Fitting an antibody Fv to an EthD domain protein

The binder covered a largely helical surface, rich in charged side chains and bordered by loops, on an EthD domain-containing protein from an Acidobacteriota bacterium. It was an antibody Fv, made of the variable domains of a heavy chain (HC) and a light chain (LC). All structures and outcomes here were computed, so experiments might tell a different story.

Target sequence: MCYNHEKNNGGNIMYVIRNVFKCKPGKAKAAIDKFKAAHALMSDMNLGERILVDEVASFWTVVVEVTVDDLAAFGQAMQDRGSREDVQSAMSGYMDLVDSGYREVFRVA

Starting binder: VH: QVQLQESGAEVMKPGASVKISCKATGYNIKNYTTEWMKQRPGGGLEYIGEIILYYDITYYNEKFKGKATFTADTSSNTAYMQLSSLTSEDSAVYYCARLYLSNYYWGQGTTLTVSS VL: DIELTQSPATLSVTPGDSVSLSCRASQSVKKFLHWYQQKSHEPPRLLIKYATTLLSGIPSRFSGSGSGTDFTLSINSVETEDFGMYFCGQRYKRPTTFGGGTKLEIK

Predicted complex (target, then binder):
């Protein structure tokens, strides 16, 4: 709620988006490969995304983390690009690799 | 400020190779896509391909496979494109650009002239 | 590859005229069509993204329309600073492709 009323006073407000995927046993690498392929096709949105895996956390957890300066523009761009034929092909079958997931968004202090 | 500075104009003979540099300031090239484009005199733009250092991925337009090779040096924050086996068809202005949210941040362009 | 065909190749106009530039795709690119302006000795500049969205800082006399295969860039009341080359480009399917351009020149 608060961020919806916030005005950009110099253009340096940044957000960290963490997409957490709980993969099926042994399927994390296959999921990572699909995420990398799809992100390469969406290269204009490459903001230095990081793919993290569990070191000490739930087994087979993959996190795709990105930092952006405009949540609404990023969200719209992702929806628009997700409708592309080549992106859909790259992501084909990914839901068979993942049991569940959630998204977290943090504002950089 | 985001800036891309390309190497200077080149005059080359057929059969030679050339390496064009693209030095970035104001951002880290390992965190963004660098694209390369070709523009012939009086003509439109051709997409050569791109390098995505974060994922260690390169993509080449099929037209330029075997012609263009992308590399980068993250310690100098510089991307490179090598063009091999030059012909008169390679005479053009070559741009590097950072792609961000459907917008290009362009270098100034490198003019390549291939003549005998 | 998706071909983009721009017409006309050249438009000769007087400042104050209104013009329309056409871009036709060989297959649907939905709304993933972008318009660029290029002045002499400069790299291209993005004017309109996703067929219709005007970039910040671009004068409101520029507008875009269309989806699928047929796209139009309109300039309402051309100003002297608008003369130059105009390209469409698609980023729906790799490889990215561009139209051949329309030259807007003073009559």
């Amino acid at each position: 709620m608060c961020y919806n009323h916030e005005k950009n006073n110099g253009g340096n407000i940044m957000y960290v988006i963490r997409n957490v995927f709980k993969c099926k046993p042994g399927k994390a690498k296959a999921a990572i490969d699909k995420f990398k392929a799809a992100h390469a096709l969406m290269s204009d949105m490459n903001l230095g995304e990081r793919i993290l895996v569990d070191e000490v956390a739930s087994f087979w957890t993959v996190v795709v983390e990105v930092t952006v300066d405009d949540l609404a523009a990023f969200g719209q761009a992702m929806q628009d690009r997700g409708s592309r034929e080549d992106v859909q092909s790259a992501m084909s079958g990914y839901m068979d690799l993942v049991d569940s997931g959630y998204r977290e968004v943090f504002r950089v202090a | 400020q985001v800036q891309l500075q390309e190497s200077g104009a080149e005059v080359m003979k057929p059969g030679a190779s050339v390496k064009i540099s693209c030095k970035a300031t104001g951002y880290n090239i390992k965190n963004y896509t660098t694209e390369w484009m070709k523009q012939r005199p009086g003509g439109g733009l051709e997409y050569i391909g791109e390098i995505i250092l974060y994922y260690d991925i390169t993509y080449y337009n099929e037209k330029f496979k075997g012609k263009a090779t992308f590399t980068a040096d993250t310690s100098s924050n510089t991307a490179y494109m090598q063009l091999s086996s030059l012909t008169s068809e390679d005479s053009a202005v070559y741009y590097c650009a950072r792609l961000y949210l459907s917008n290009y941040y362009w270098g100034q362009g490198t003019t390549l002239t291939v003549s005998s | 590859d998706i071909e983009l065909t721009q017409s006309p190749a050249t438009l000769s106009v007087t400042p104050g005229d209104s013009v329309s530039l056409s871009c036709r795709a060989s297959q649907s690119v939905k709304k993933f069509l972008h318009w660029y302006q290029q002045k002499s000795h400069e790299p291209p500049r993005l004017l309109i993204k996703y067929a219709t969205t005007l970039l910040s800082g671009i004068p409101s006399r520029f507008s875009g329309s269309g989806s699928g295969t047929d796209f139009t860039l309109s300039i309402n009341s051309v100003e002297t600073e608008d003369f130059g080359m105009y390209f469409c480009g698609q980023r729906y399917k790799r490889p990215t492709t561009f139209g051949g351009g329309t030259k807007l020149e003073i009559k």

Binder residues carry the prefix HC or LC, and residues without one belong to the target. Numbering runs sequentially along each chain and follows no antibody scheme. Each mutant was built on the running best, initially the starting binder, and compared with it.

The first mutant carried HC Y54→E, in CDR-H2. In simulations of the complex, it bound about as favorably as the running best. The tyrosine had lain against G48 and E49 and hydrogen-bonded to the backbone of E49 and R50, whereas glutamate only rested on E49. The HC Y100 bond to D69 and the LC R91 salt bridge to D44 also disappeared. These losses did not explain the even result, and the edit was left behind.

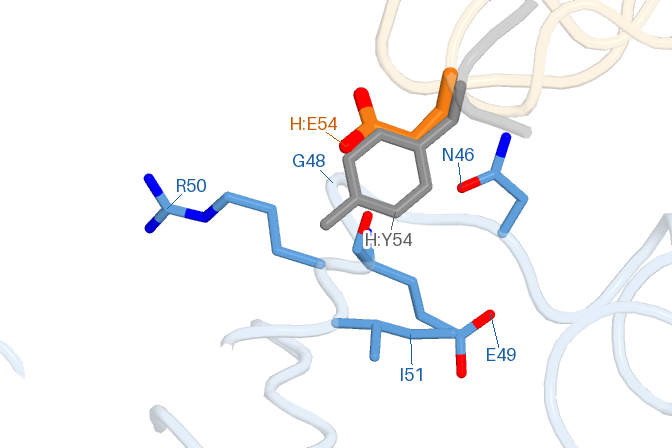
HC Y54→E near G48, E49 and R50, with the old side chain gray, the new one orange and target residues blue. These views use one predicted model apiece and draw its polar contacts as dashes; the discussion ignores those that don't recur across predictions.

Assuming the binder acquired HC T33→N and LC R94→M, the complex was predicted to be far less stable. HC T33, in CDR-H1, had touched S43 and hydrogen-bonded to its backbone, while LC R94, in CDR-L3, had bonded to the backbone of A40. Methionine cannot donate such a bond, but the mutant could not be placed reliably on the target, and neither edit could be singled out.

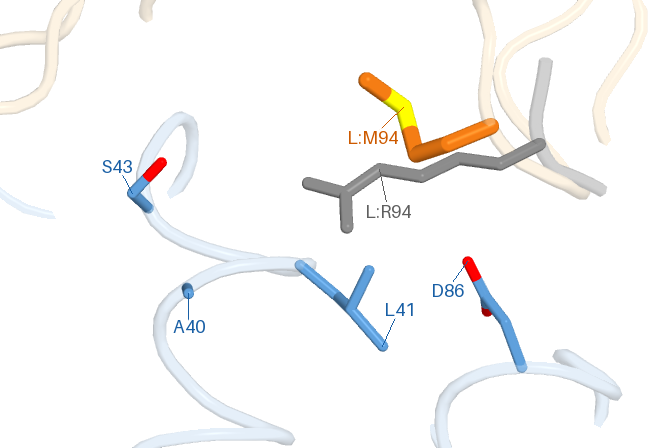
LC R94→M with target residues A40, L41, S43 and D86.

In terms of predicted binding, HC T33→V with HC S102→G was a step backward. Both edits removed a hydroxyl, the first beside S43 and the second in CDR-H3, where the serine had hydrogen-bonded to D44 and R81. Lost polar contacts were a plausible cause, although the binding geometry was too uncertain to confirm it.

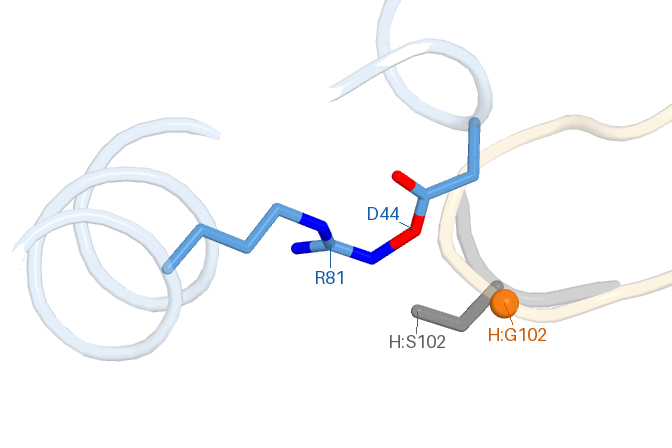
HC S102→G beside D44 and R81, with the mutant laid onto the earlier design's pose.

The HC S102→D mutant looked, in the model, like a far better binder. Aspartate kept the backbone bond to D44 and replaced the serine's hydrogen bond to R81 with a salt bridge, which apparently outweighed having a like charge near D44. The binder also shifted: LC K31 paired with D80, LC F32 reached S83 and HC L101 bonded further to D44, while contacts from HC Y54, HC Y100 and LC K30 were lost. This mutant became the running best.

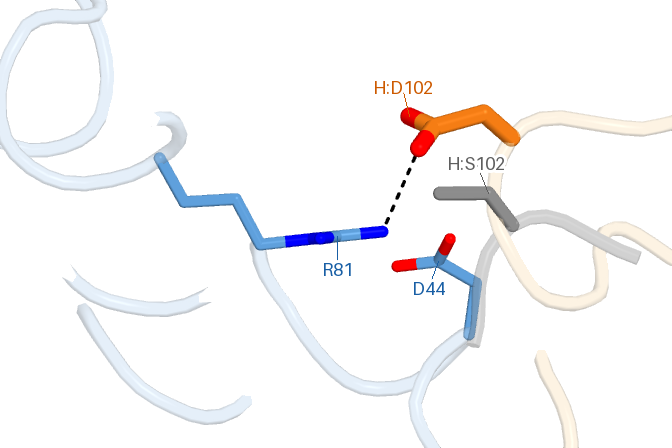
HC S102→D with target residues D44 and R81.

In simulations, the LC F32→Y mutant bound far less favorably than the running best. The phenylalanine, in CDR-L1, had packed against D80, S83 and R84. Tyrosine kept that packing, reached R81 and hydrogen-bonded to the backbone of D80, S83 and R84, while HC Y32 lost a bond to N46. The richer local contacts did not account for the outcome. One possibility was that burying the hydroxyl cost more than its bonds repaid.

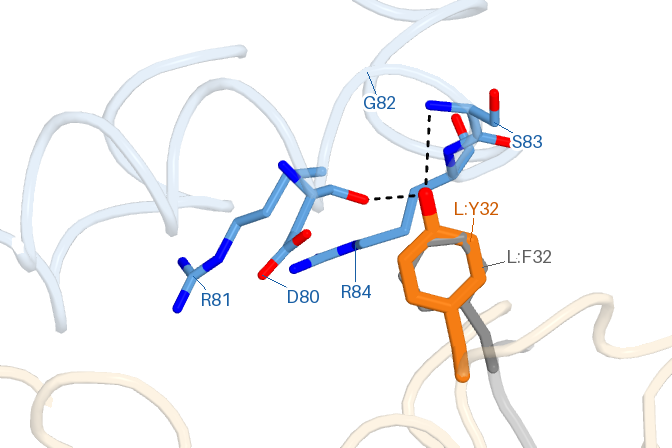
LC F32→Y beside the target stretch from D80 to R84.

With HC Y54→K and LC F32→Y together, the complex was expected to be about as stable as the running best. LC Y32 sat much as before, and the lysine exchanged the old tyrosine's bond to the E49 backbone for a salt bridge with its side chain. Since LC F32→Y alone had been costly on the same background, the lysine appeared to compensate. The running best stayed unchanged.

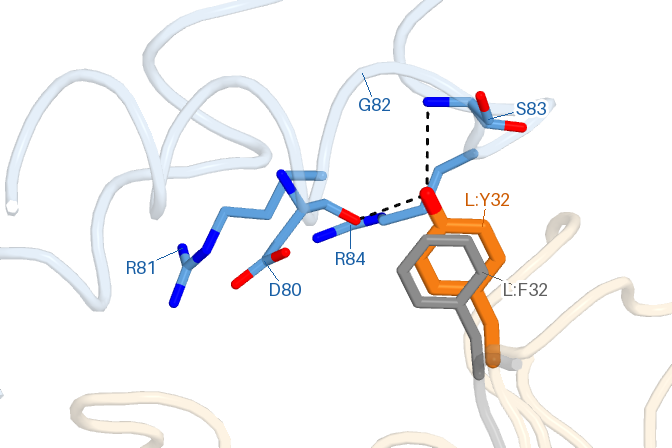
LC F32→Y, in the double mutant, with D80, R81, G82, S83 and R84.

For computed binding, HC Y32→G with HC Y55→R was a long step backward. HC Y32, in CDR-H1, had touched and hydrogen-bonded to N46. HC Y55, in CDR-H2, had spread across K36, H39, A40 and E49 and bonded to E49. No dependable arrangement emerged for the mutant. Losing both rings probably removed much packing, and arginine may have been unwelcome near K36, but the effects could not be separated.

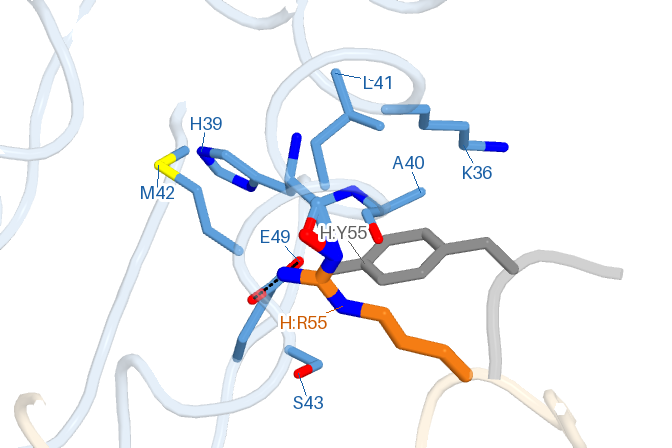
HC Y55→R with target residues including K36, H39, A40 and E49.

The mutant with HC Y54→K and HC L101→N looked like a better binder in the predictions. Lysine formed the salt bridge with E49 and this time also kept the bond to its backbone. Asparagine, in CDR-H3, held D44 through the main chain just as leucine had, and LC Y50 gained a hydrogen bond to R81. The charge pairing was an attractive explanation, though neither edit was tested alone. Both entered the running best.

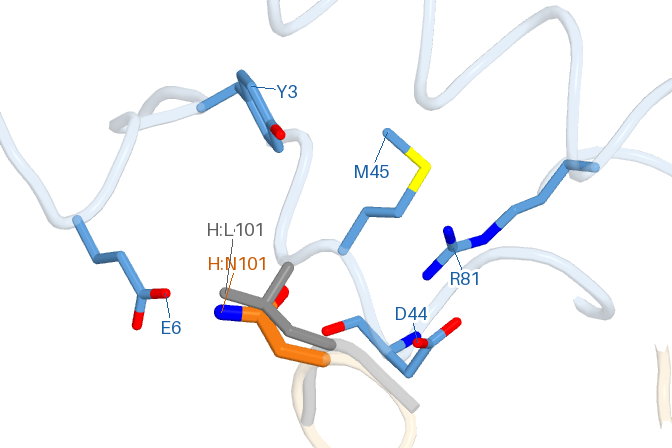
HC L101→N with target residues Y3, E6, D44, M45 and R81.

Simulations of the mutant with LC K30→Q and LC F32→K showed far less favorable binding. LC position 30 only grazed S83 with either side chain. The new lysine hydrogen-bonded to S83 and lay against S83 and R84, but lacked the ring's contact with D80. The LC K31 salt bridge to D80 and the LC Y50 bond to R81 also vanished. A positive charge in place of a ring beside R84 was a likely liability, though the pairing left this unproven.

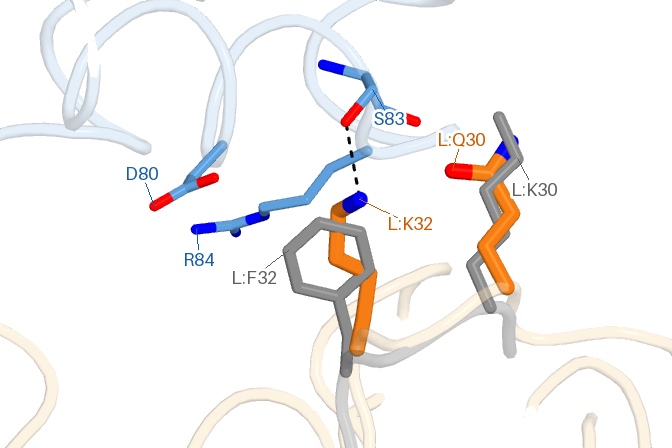
LC K30→Q and LC F32→K near D80, S83 and R84.

Given HC Y100→W, the complex was predicted to be less stable. This CDR-H3 tyrosine had only brushed D44 and N46, whereas tryptophan packed against D44. The added contact offered no clear reason for the decline, although a larger ring may have hindered water from solvating the carboxylate.

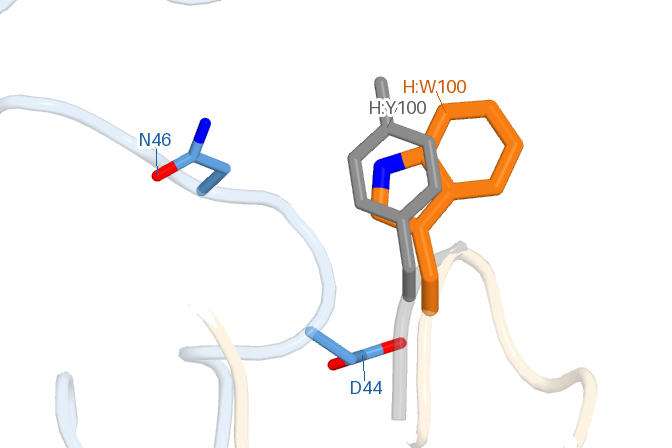
HC Y100→W with target residues D44 and N46.

In terms of modelled binding, HC L99→Y was a large step backward. The leucine, also in CDR-H3, had packed against D44, but tyrosine made no lasting contact with the target, and HC Y100 leaned on D44 instead. The ring seemingly could not fit the space that had suited a smaller, branched side chain.

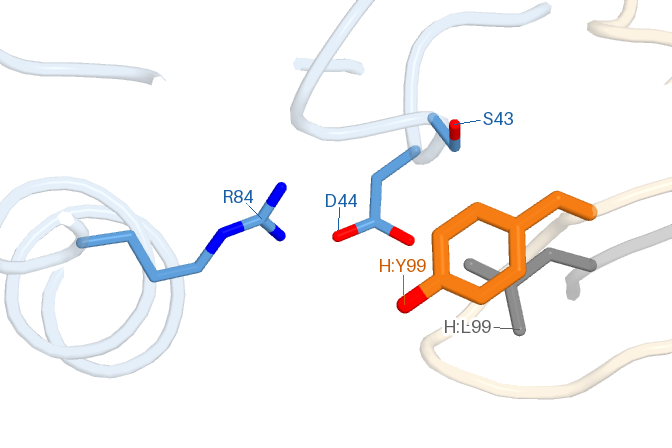
HC L99→Y near S43, D44 and R84.

The HC D102→Q mutant looked like a far worse binder in the calculations. Glutamine kept the backbone bond to D44 and replaced the like-charge contact with a hydrogen bond. However, the salt bridge to R81 was gone, as was a bond from the HC N101 backbone to D44. Together with the serine comparison, this suggested that pairing with R81 mattered more than avoiding repulsion from D44.

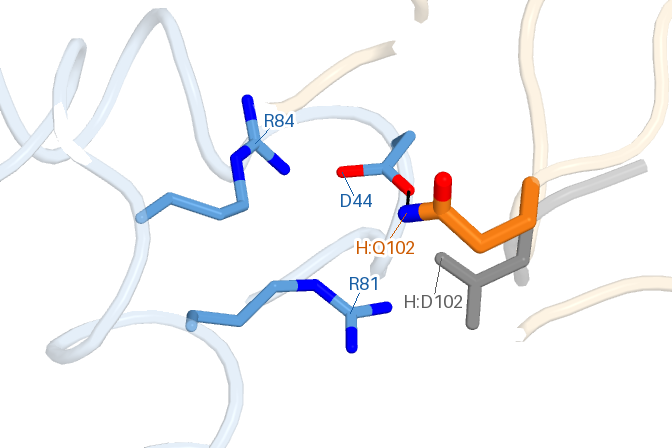
HC D102→Q with target residues D44, R81 and R84.

In simulations, the HC Y55→A mutant bound far less favorably. The tyrosine had covered K36, H39, A40, E49 and I51 and hydrogen-bonded to E49, while alanine scarcely reached A40. Neighboring HC K54 also lost its bond to the E49 backbone. A methyl group was evidently too small to span this patch between helix and strand.

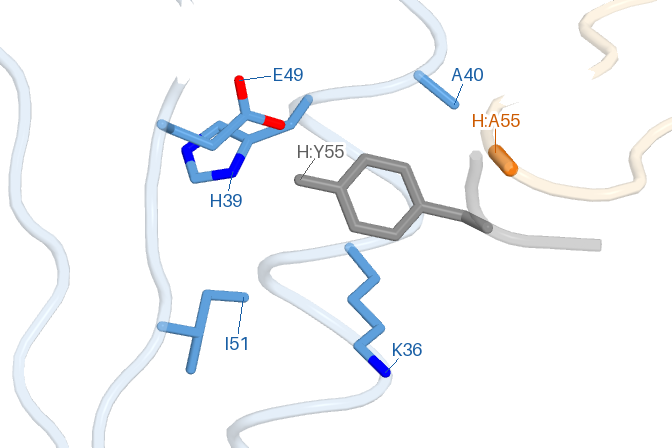
HC Y55→A with K36, H39, A40, E49 and I51.

Assuming the binder took on HC T33→E and HC Y55→L, the complex was expected to be far less stable. Glutamate hydrogen-bonded to S43, as threonine had. Leucine still touched H39, A40 and E49 but gave up K36, I51 and the hydrogen bond to E49. HC K54 lost its bond to the E49 backbone, and LC Y50 its bond to R81. The contacts pointed toward the missing tyrosine, though an extra acid near D44 could also have contributed.

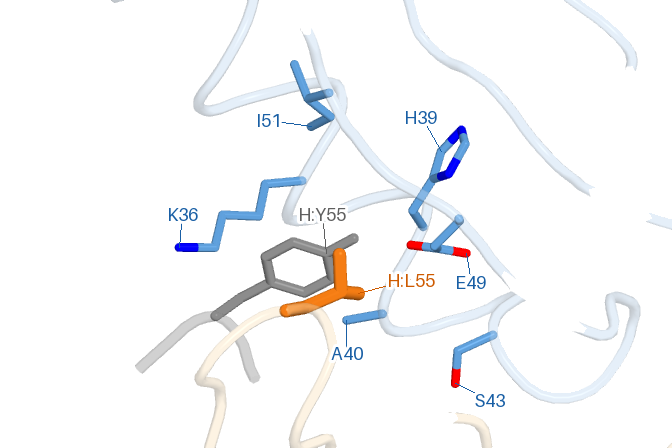
HC Y55→L with target residues including K36, H39, E49 and I51.

In terms of predicted binding, HC N31→L with HC I52→F was an improvement. In CDR-H1, the asparagine had touched M1, whereas leucine merely skimmed S43. In CDR-H2, isoleucine had packed on A40, and phenylalanine extended that contact to S43. A broad ring can lie well over such small helical side chains, which may explain the gain, but neither edit was isolated. Both were carried forward.

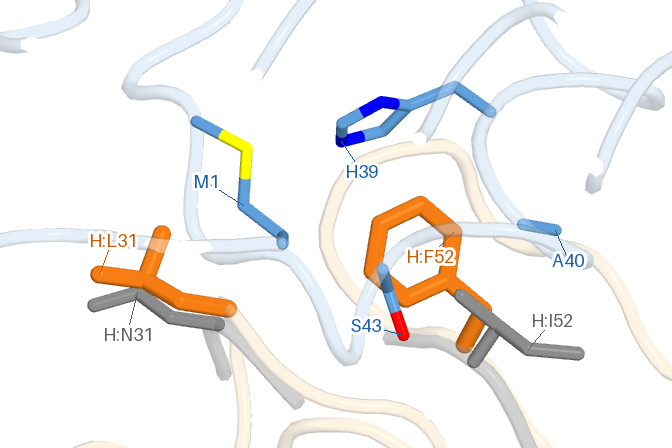
HC N31→L and HC I52→F with M1, H39, A40 and S43.

The HC Y55→L mutant looked, by computation, like a far worse binder than this running best. Tyrosine had packed on K36, E49 and I51 and hydrogen-bonded to E49, while leucine reached only K36 and H39. Tested alone, leucine thus repeated the lesson of alanine: the position seemed to need the tyrosine's reach, and perhaps its hydroxyl.

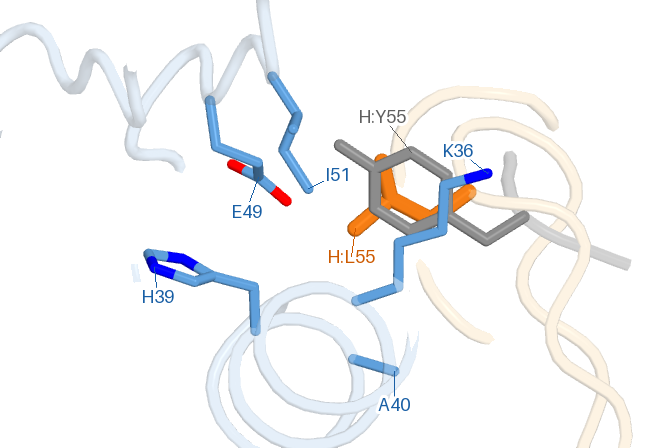
HC Y55→L as a single edit, with K36, H39, A40, E49 and I51.

The best design overall combined HC N31→L, I52→F, Y54→K, L101→N and S102→D with an unchanged LC. It was predicted to bind far better than the starting binder, and its interface was modelled with confidence.

Final binder: VH: QVQLQESGAEVMKPGASVKISCKATGYNIKLYTTEWMKQRPGGGLEYIGEIFLKYDITYYNEKFKGKATFTADTSSNTAYMQLSSLTSEDSAVYYCARLYNDNYYWGQGTTLTVSS VL: DIELTQSPATLSVTPGDSVSLSCRASQSVKKFLHWYQQKSHEPPRLLIKYATTLLSGIPSRFSGSGSGTDFTLSINSVETEDFGMYFCGQRYKRPTTFGGGTKLEIK

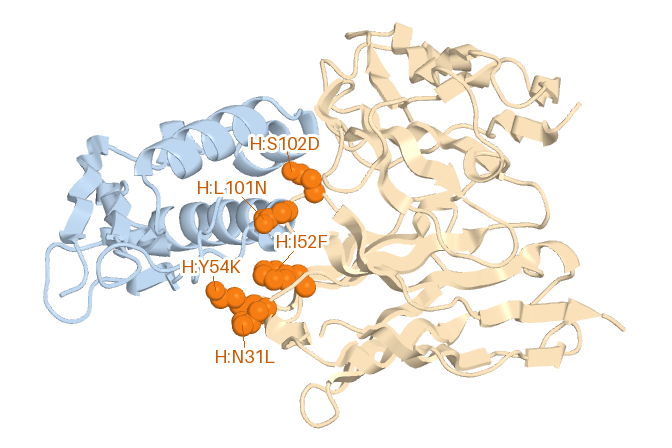
The final complex, with the target pale blue, the binder pale orange and the side chains that differ from the start as orange spheres.

Against this target, the predictions favored well-placed opposite charges: most clearly aspartate at HC 102 facing R81, and probably lysine at HC 54 facing E49. They favored tyrosine at HC 55 to span K36, E49 and I51, phenylalanine at LC 32 against D80, S83 and R84, and leucine at HC 99 against D44, which the backbone of HC 101 and HC 102 also held. Phenylalanine at HC 52 over A40 and S43 was supported only in company with leucine at HC 31. HC Y32 and HC T33 were worth retaining for their bonds to N46 and S43, though neither was edited alone.

The predictions disfavored a neutral residue at HC 102, a smaller nonpolar one at HC 55, bulkier side chains at HC 99 or HC 100, and tyrosine, and possibly lysine, at LC 32. Extra contacts alone did not promise better computed binding, which seemed to depend on matching each side chain's charge and size to its site.